Substitutions in a Helical Minibinder Against a UPF0310 Protein

The target is UPF0310 protein SAMN05444484_101355 from Flavobacterium; the sequence used may be one domain of it. The binder is a 93-residue helical minibinder. All structures and outcomes described here were computed, not measured, and whether any of these designs binds in reality is unknown.

Target sequence: MSRYWIAAISKEHAQLAINGNFIQVCHGKEAPLKRMKQDDYILIYSSKIKMTENEKYQMFTALGKVSDDRVYSFQMTEQFKPFRRNIEFLKCNEVSILPMIENLEFITDKKHWGYPFRYGFFEINENDFNFITSKMICDETILANRK

Starting binder sequence: QEYEEDLSDEELLKMLKKDLASRKEYFKENGDEAVRDFLDLVTNVLAETKEDRELAYEIYKIFRDFLRENGYDEIAKEFLEEFRSFFPDYEDQ

Co-folded model of the target and the binder:
Amino acid sequence: MSRYWIAAISKEHAQLAINGNFIQVCHGKEAPLKRMKQDDYILIYSSKIKMTENEKYQMFTALGKVSDDRVYSFQMTEQFKPFRRNIEFLKCNEVSILPMIENLEFITDKKHWGYPFRYGFFEINENDFNFITSKMICDETILANRK
Amino acid sequence: QEYEEDLSDEELLKMLKKDLASRKEYFKENGDEAVRDFLDLVTNVLAETKEDRELAYEIYKIFRDFLRENGYDEIAKEFLEEFRSFFPDYEDQ
Repeated sequence: MSRYWIAAISKEHAQLAINGNFIQVCHGKEAPLKRMKQDDYILIYSSKIKMTENEKYQMFTALGKVSDDRVYSFQMTEQFKPFRRNIEFLKCNEVSILPMIENLEFITDKKHWGYPFRYGFFEINENDFNFITSKMICDETILANRK
Repeated sequence: QEYEEDLSDEELLKMLKKDLASRKEYFKENGDEAVRDFLDLVTNVLAETKEDRELAYEIYKIFRDFLRENGYDEIAKEFLEEFRSFFPDYEDQ
């Protein structure tokens, strides 16, 4: 049974993830990635285009499937060796979260809807996943084969 | 406009305290690894708060106090080391 995840990542970093077929979460931590399994799904939410800017973007920017069981370290710089997990990213449209807030079950306090994203990585239920992806108009063959 | 993504400092602290309290029984049932897994996520909260030293210290203290009060002393030491990666000059009490 597949599980469903959200990672909160800037759009700039989401593009790097898509181009490299990987995900890094929580400043490169290993343990969050180990909670996932092959064939799980992940959505990327991007509050901003770049982490260093104040302008809001507030879009779901990517959808992917965990493509294998490996969690591995990668030497990005001399001082930074984050953990990664391989992701097969699906073709989809970006969609605003704003019209969805009232319908999303993982947002338990609608006035404080940004709170869960502060953790950077968390699990969601199938209803929320289906609701978000129905707006992204993703490759339905992949979603239809989830069982 | 009424529903901004960002929380005020007061709102964030309130939500973190409530969330932590709600996880107490889960941690007792699932052991130290569950606590460590959660603290990895808290590290992300701290990283995004590091330009607000006063707020970051308040967040750290909330989780430090919880860890000490509930018998997670070794994890509290690990958490301090992680916090010092953001604030090397911090003196714990």

The target site mixes aromatic and positively charged residues. Tyr115 and Tyr119 lie on a helix with Arg118, and Trp113 is close by. Lys29 and Lys56 sit in loops, as do His27 and His112. In the starting model, the binder's N-terminal loop ran past the target's Trp113 and Lys56, with binder Glu5 bonded to Tyr45, Ser47, Gln58 and Lys56. Helix 1 of the binder packed on Tyr115, helix 2 lay along Arg118 and Tyr119, and helix 4 reached Lys29 through Glu82. Each candidate below was built on the working design, meaning the best design up to that point.

The first candidate combined Glu5→Arg in the loop + Met15→Ile in helix 1. It was a far poorer predicted binder, and the starting design was kept. Glu5 had paired with the target's Lys56 and hydrogen-bonded to Tyr45, Ser47 and Gln58; Arg5 was left with only marginal contact with Lys56. Like charges probably repelled each other there. Ile15 still packed on His112 and Tyr115 but lost Asp109.

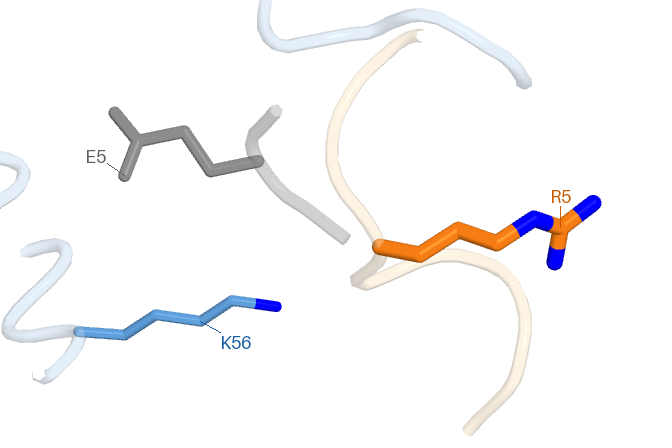
Glu5→Arg, with the old side chain gray, the new one orange and the target's Lys56 blue, the old binder being laid onto the new pose. Only one of the repeated predictions is pictured each time, with dashes for its possible hydrogen bonds; the text follows the consensus of the predictions, so the two can differ.

Next came two helix 2 substitutions, Asp37→Glu + Asp40→Ser. The modelled interface was essentially unchanged, and the working design stayed as it was. Glu37 formed a salt bridge with the target's Arg35, while Ser40 gave up the one Asp40 had made with Lys29 and packed on Pro32 instead. The new charge pair may have offset the lost one.

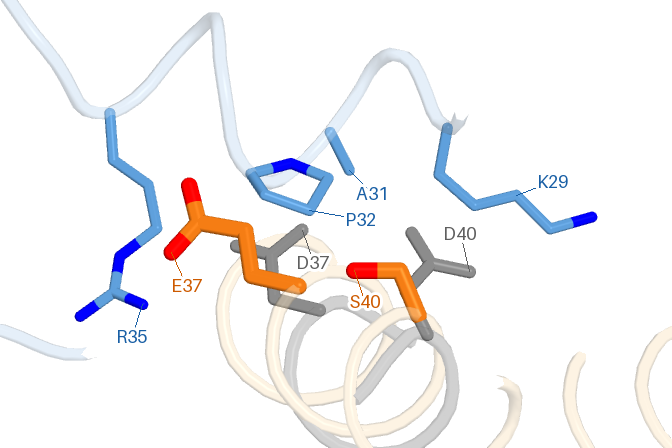
Asp37→Glu and Asp40→Ser, beside the target's Lys29, Ala31, Pro32 and Arg35.

In helix 4, the candidate Glu82→Asp + Phe86→Tyr also came out level with the working design, and was not adopted. Asp82 no longer held the salt bridge to the target's Lys29, and position 86 had no steady contact before or after. The contacts do not show why losing the bridge cost so little.

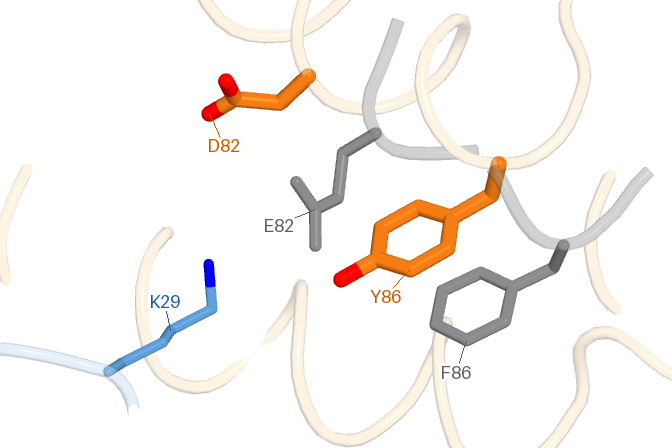
Glu82→Asp and Phe86→Tyr, near the target's Lys29.

Asn44→Tyr + Val45→Lys changed neighbouring residues in helix 2. The modelled interface deteriorated, so neither was carried forward. The side chain of Asn44 had hydrogen-bonded to the backbone of the target's Arg118; Tyr44 packed on Cys26, Tyr119 and Gly120 without that bond. Lys45 bonded to the same backbone but lost Val45's packing on Tyr119. Its positive charge beside Arg118 was probably unfavourable.

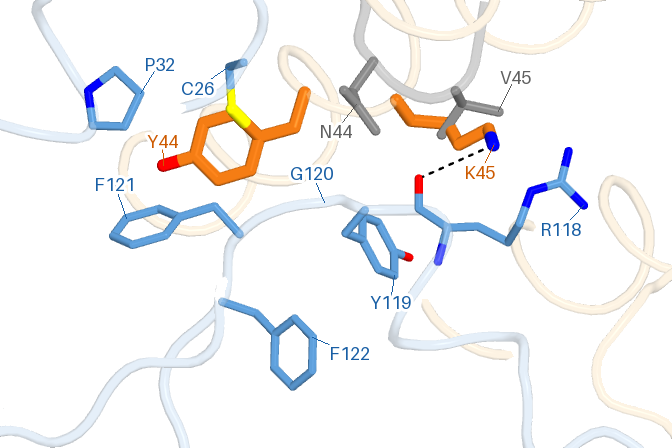
Asn44→Tyr and Val45→Lys, among target residues including Cys26, Arg118, Tyr119 and Gly120.

The loop was altered again with Tyr3→Phe + Glu5→Asp. This was a poorer predicted binder, and the working design stood. Phe3 lost the packing on the target's Lys110 and Lys111 and moved to Lys56. Asp5 kept the negative charge but paired with Arg118, giving up Lys56, Tyr45, Ser47 and Gln58. Its shorter side chain may not have reached the partners that Glu5 had held.

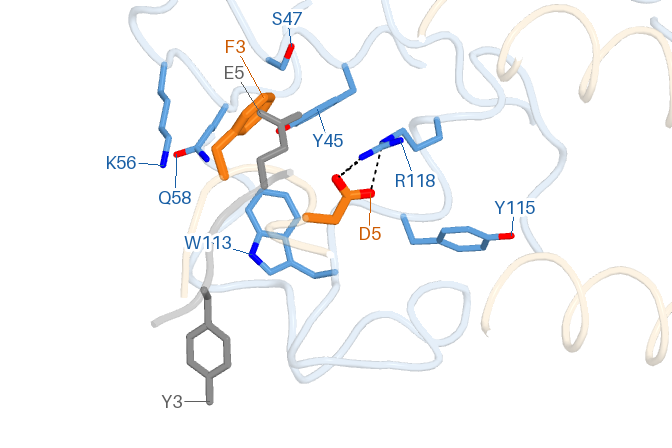
Tyr3→Phe and Glu5→Asp, near the target's Tyr45, Ser47, Lys56, Gln58, Trp113 and Arg118, with the old binder laid onto the new pose.

Glu5→Gly + Val45→Thr followed, and the modelled interface deteriorated sharply; both were dropped. Gly5 made a backbone-to-backbone hydrogen bond with the target's Gly114 but, having no side chain, could not replace Glu5's bonds or its salt bridge to Lys56. Thr45 bonded to the backbone of Arg118 yet lost Val45's packing on Arg118 and Tyr119.

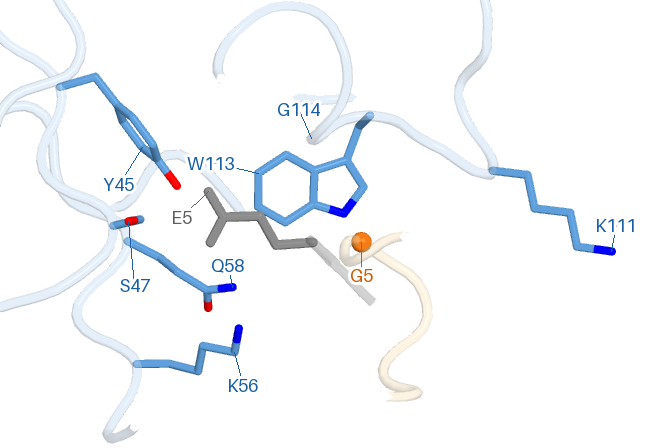
Glu5→Gly, around the target's Tyr45, Lys56, Gln58, Trp113 and Gly114.

Four substitutions were then made together: Glu4→Lys in the loop, Met15→Leu in helix 1, and Val45→Ile + Ala47→Gly in helix 2. The modelled interface improved, and this candidate became the working design. Lys4 paired with the target's Lys111 and Trp113 through its backbone, not its side chain. Leu15 kept its packing on His112 and Tyr115, Ile45 kept Arg118 and Tyr119, and Gly47 drew back from His27. Nonpolar side chains plausibly suit the aromatic faces of Tyr115 and Tyr119, but no single substitution can be given the credit.

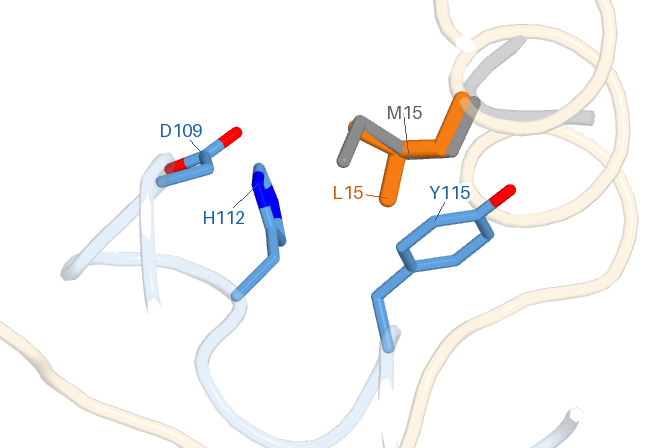
Met15→Leu, against the target's Asp109, His112 and Tyr115.

From this new base, the next candidate carried Glu5→Trp + Leu12→Glu + Phe38→Tyr + Asn44→Ile. It was a far poorer predicted binder and was set aside. The model found no reliable placement for it, so its new contacts cannot be read. In the working design, Leu12 packed on the target's Tyr115 and Phe38 on Tyr119. Glu12 would put a charge where a nonpolar side chain had rested on an aromatic ring, which may have contributed.

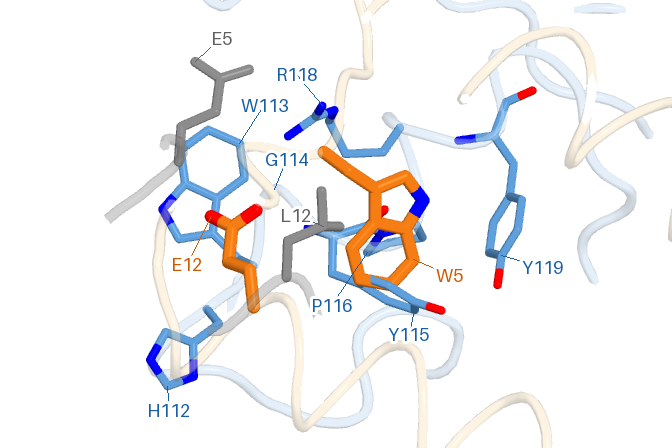
Glu5→Trp and Leu12→Glu, laid onto the earlier design's pose beside the target's Trp113, Tyr115 and Tyr119.

Asp37→Glu was tried again, now with Ile45→Glu. The result was a poorer predicted binder, and Ile45 was retained. Glu37 bridged to the target's Arg3 and Arg35, and Glu45 to Arg118, but packing on Tyr119 was lost at position 45. The added charge pairs apparently did not repay that lost nonpolar contact.

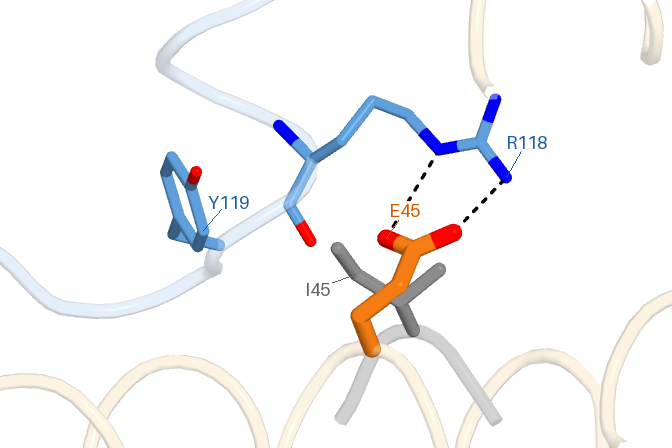
Ile45→Glu, beside the target's Arg118 and Tyr119.

Glu2→Gln + Lys4→Ser + Glu5→Trp + Leu16→Met made up the next candidate. Its modelled interface was far worse, and the working design did not change. Again no dependable pose emerged. Trp5 is uncharged and could not have reproduced Glu5's salt bridge to the target's Lys56, a likely part of the loss. Leu16 had packed on Tyr115 and Tyr119; the effect of Met there was not isolated.

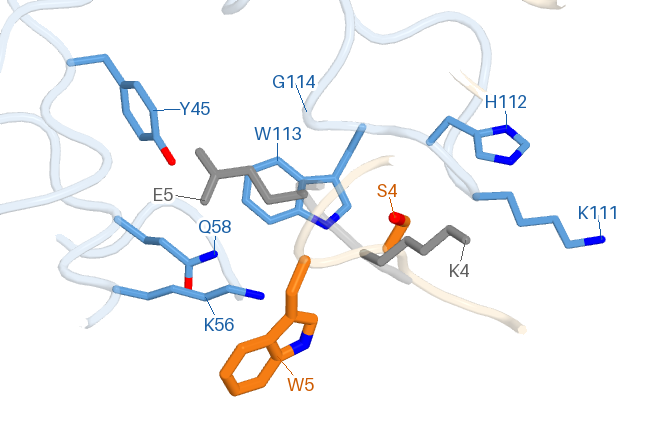
Lys4→Ser and Glu5→Trp, near the target's Lys56, Lys111, Trp113 and Gly114.

Two more helix 2 positions changed in Leu41→Met + Thr49→Val. This was a better predicted binder, and both substitutions were carried forward. Met41 kept its packing on the target's Tyr119 but released Pro32 and Phe121, while Val49 only grazed Arg118, as Thr49 had. The listed contacts do not explain the gain.

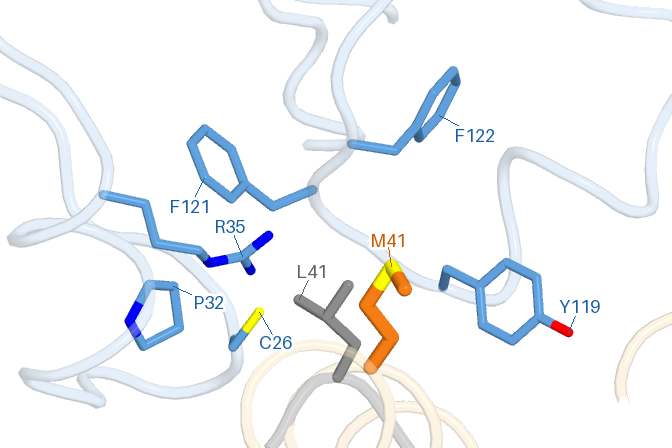
Leu41→Met, among the target's Pro32, Tyr119, Phe121 and nearby residues.

Glu5→Ile + Leu12→Trp + Leu15→Glu + Met41→Tyr came next. The predicted binding collapsed, and none of the four was kept. There was no trustworthy pose to inspect. Ile5 can neither pair with the target's Lys56 nor hydrogen-bond through its side chain as Glu5 did, which probably hurt. Leu12, Leu15 and Met41, all nonpolar and all packed on target tyrosines, were lost at the same time.

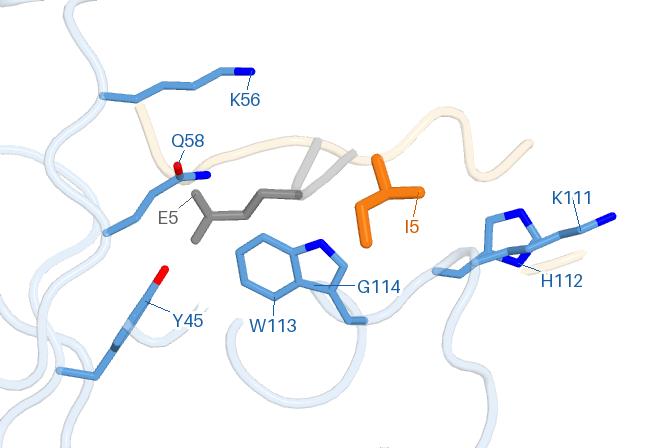
Glu5→Ile, near the target's Tyr45, Lys56, Gln58 and Trp113.

The candidate Leu16→Tyr in helix 1 + Asp40→Gln in helix 2 was a far poorer predicted binder, so the working design remained. Tyr16 still packed on the target's Tyr115 and Tyr119. Gln40, being neutral, lost the salt bridge to Lys29 and packed on Ala31. Yet Asp40→Ser had earlier lost that bridge without a net penalty, so the contacts do not account for the size of this fall.

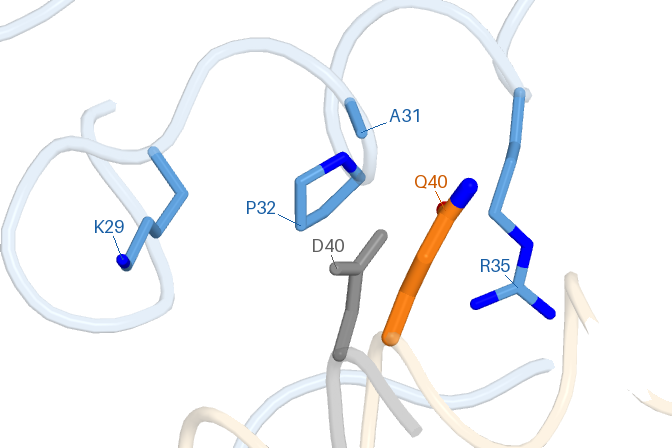
Asp40→Gln, beside the target's Lys29, Ala31, Pro32 and Arg35.

Lys4→Leu + Asp19→Tyr + Gly47→Glu + Glu82→Asp spread changes across the binder. The modelled interface deteriorated severely, and all four were rejected. No firm pose was available. Asp19 had hydrogen-bonded to the target's Tyr115 and Tyr119; the much bulkier Tyr19 may not have fitted in its place.

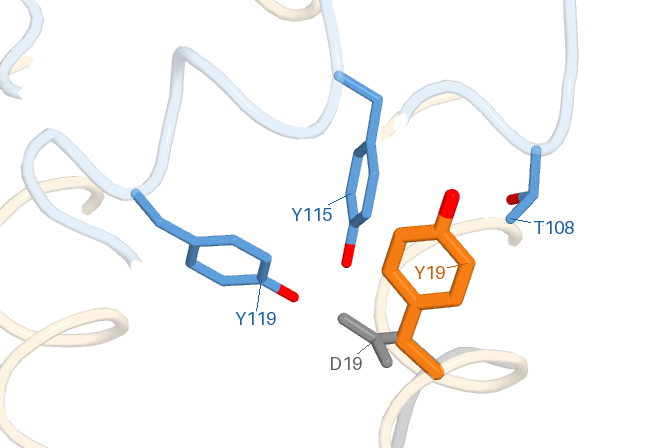
Asp19→Tyr, laid onto the earlier design's pose near the target's Thr108, Tyr115 and Tyr119.

Glu48→Asp in helix 2 was then paired with Glu82→Asp in helix 4. The modelled interface improved, and the pair entered the working design. Glu48 had bridged to the target's Arg118; Asp48 instead hydrogen-bonded to His27 through both side chain and backbone. Asp82 kept the salt bridge to Lys29. The shorter acid at position 48 may suit His27 better, though the two effects were not separated.

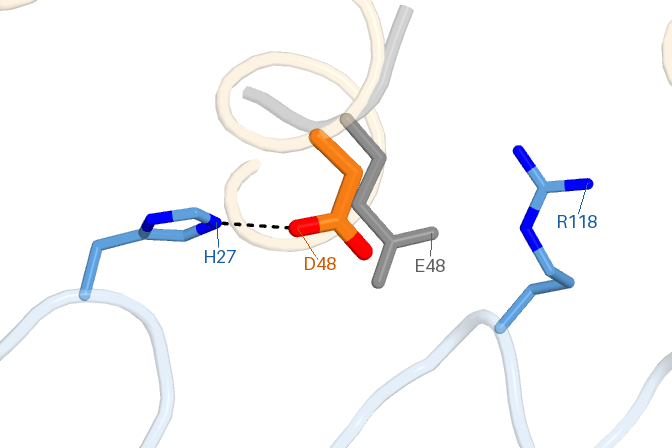
Glu48→Asp, between the target's His27 and Arg118.

Asp6→Asn in the loop + Leu16→Lys in helix 1 gave a far poorer predicted binder, and neither was retained. The pose was too uncertain to read. Asp6 had paired with the target's Lys56, which neutral Asn6 could not do. Lys16 would also set a charge where Leu16 had packed on Tyr115 and Tyr119.

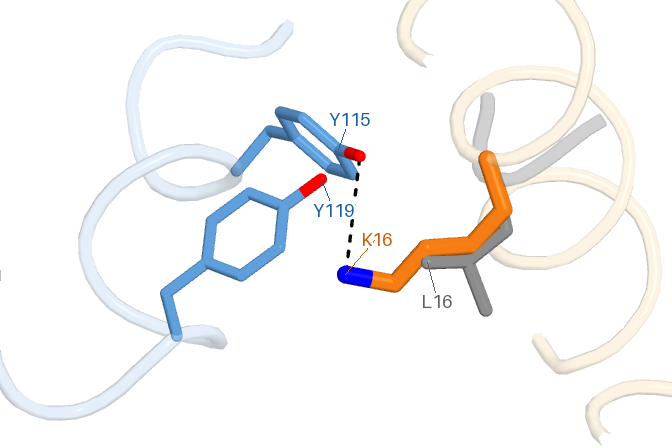
Leu16→Lys, against the target's Tyr115 and Tyr119.

The last candidate joined Gln1→Ala + Glu5→Phe + Arg36→Lys + Phe86→Lys. Its modelled interface was far worse, and the working design was left intact. Phe5 packed on the target's Trp113 and Gly114 but lost Lys56, Tyr45, Ser47 and Gln58. Ala1 lost Lys111, and Lys86 replaced Phe86's packing on His27 with a positive charge near Lys29. The missing negative charge at position 5 was probably one cause among several.

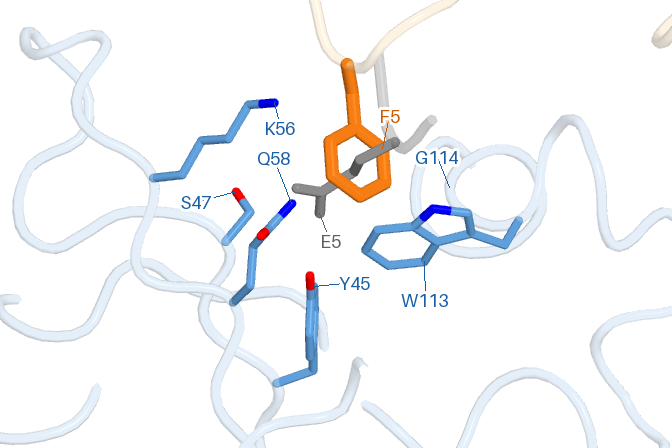
Glu5→Phe, around the target's Tyr45, Lys56, Gln58, Trp113 and Gly114.

The best design overall was therefore the one completed by Glu48→Asp + Glu82→Asp. It also carried Glu4→Lys, Met15→Leu, Leu41→Met, Val45→Ile, Ala47→Gly and Thr49→Val, and was a far better predicted binder than the starting design.

Final binder sequence: QEYKEDLSDEELLKLLKKDLASRKEYFKENGDEAVRDFLDMVTNILGDVKEDRELAYEIYKIFRDFLRENGYDEIAKEFLEDFRSFFPDYEDQ

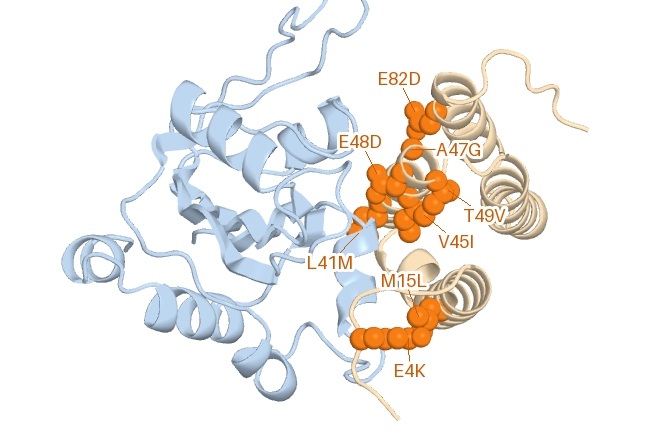
The whole final complex, with the target pale blue, the binder pale orange and the side chains that differ from the start shown as orange spheres.

For this target, the predictions favor a negatively charged loop facing Lys56. Glu at binder position 5 is the most consistent lesson: Arg, Asp, Gly, Trp, Ile and Phe all appeared in poorer candidates, though always with other changes. Asp6 supports the same lysine. Positions 12, 15, 16, 41 and 45 appear to want nonpolar side chains against Tyr115 and Tyr119. Leu15, Met41 and Ile45 came in with improved candidates, while charged residues at 12, 15, 16 and 45 appeared only in poorer ones. Even so, nonpolar character alone may not be enough, since Leu16→Met and Leu12→Trp also came with losses.

Polar side chains have their places too: Asn44 beside the backbone of Arg118, Asp19 beside the two tyrosines, and Asp48 beside His27. Acids near Lys29 and Arg35, at positions 37, 40 and 82, look helpful but more tolerant. The predictions advise against positive charge near Lys56, Lys29 or Arg118, and against trading packing on Tyr119 for an extra salt bridge. Because substitutions were always tested in groups, each of these preferences remains an inference.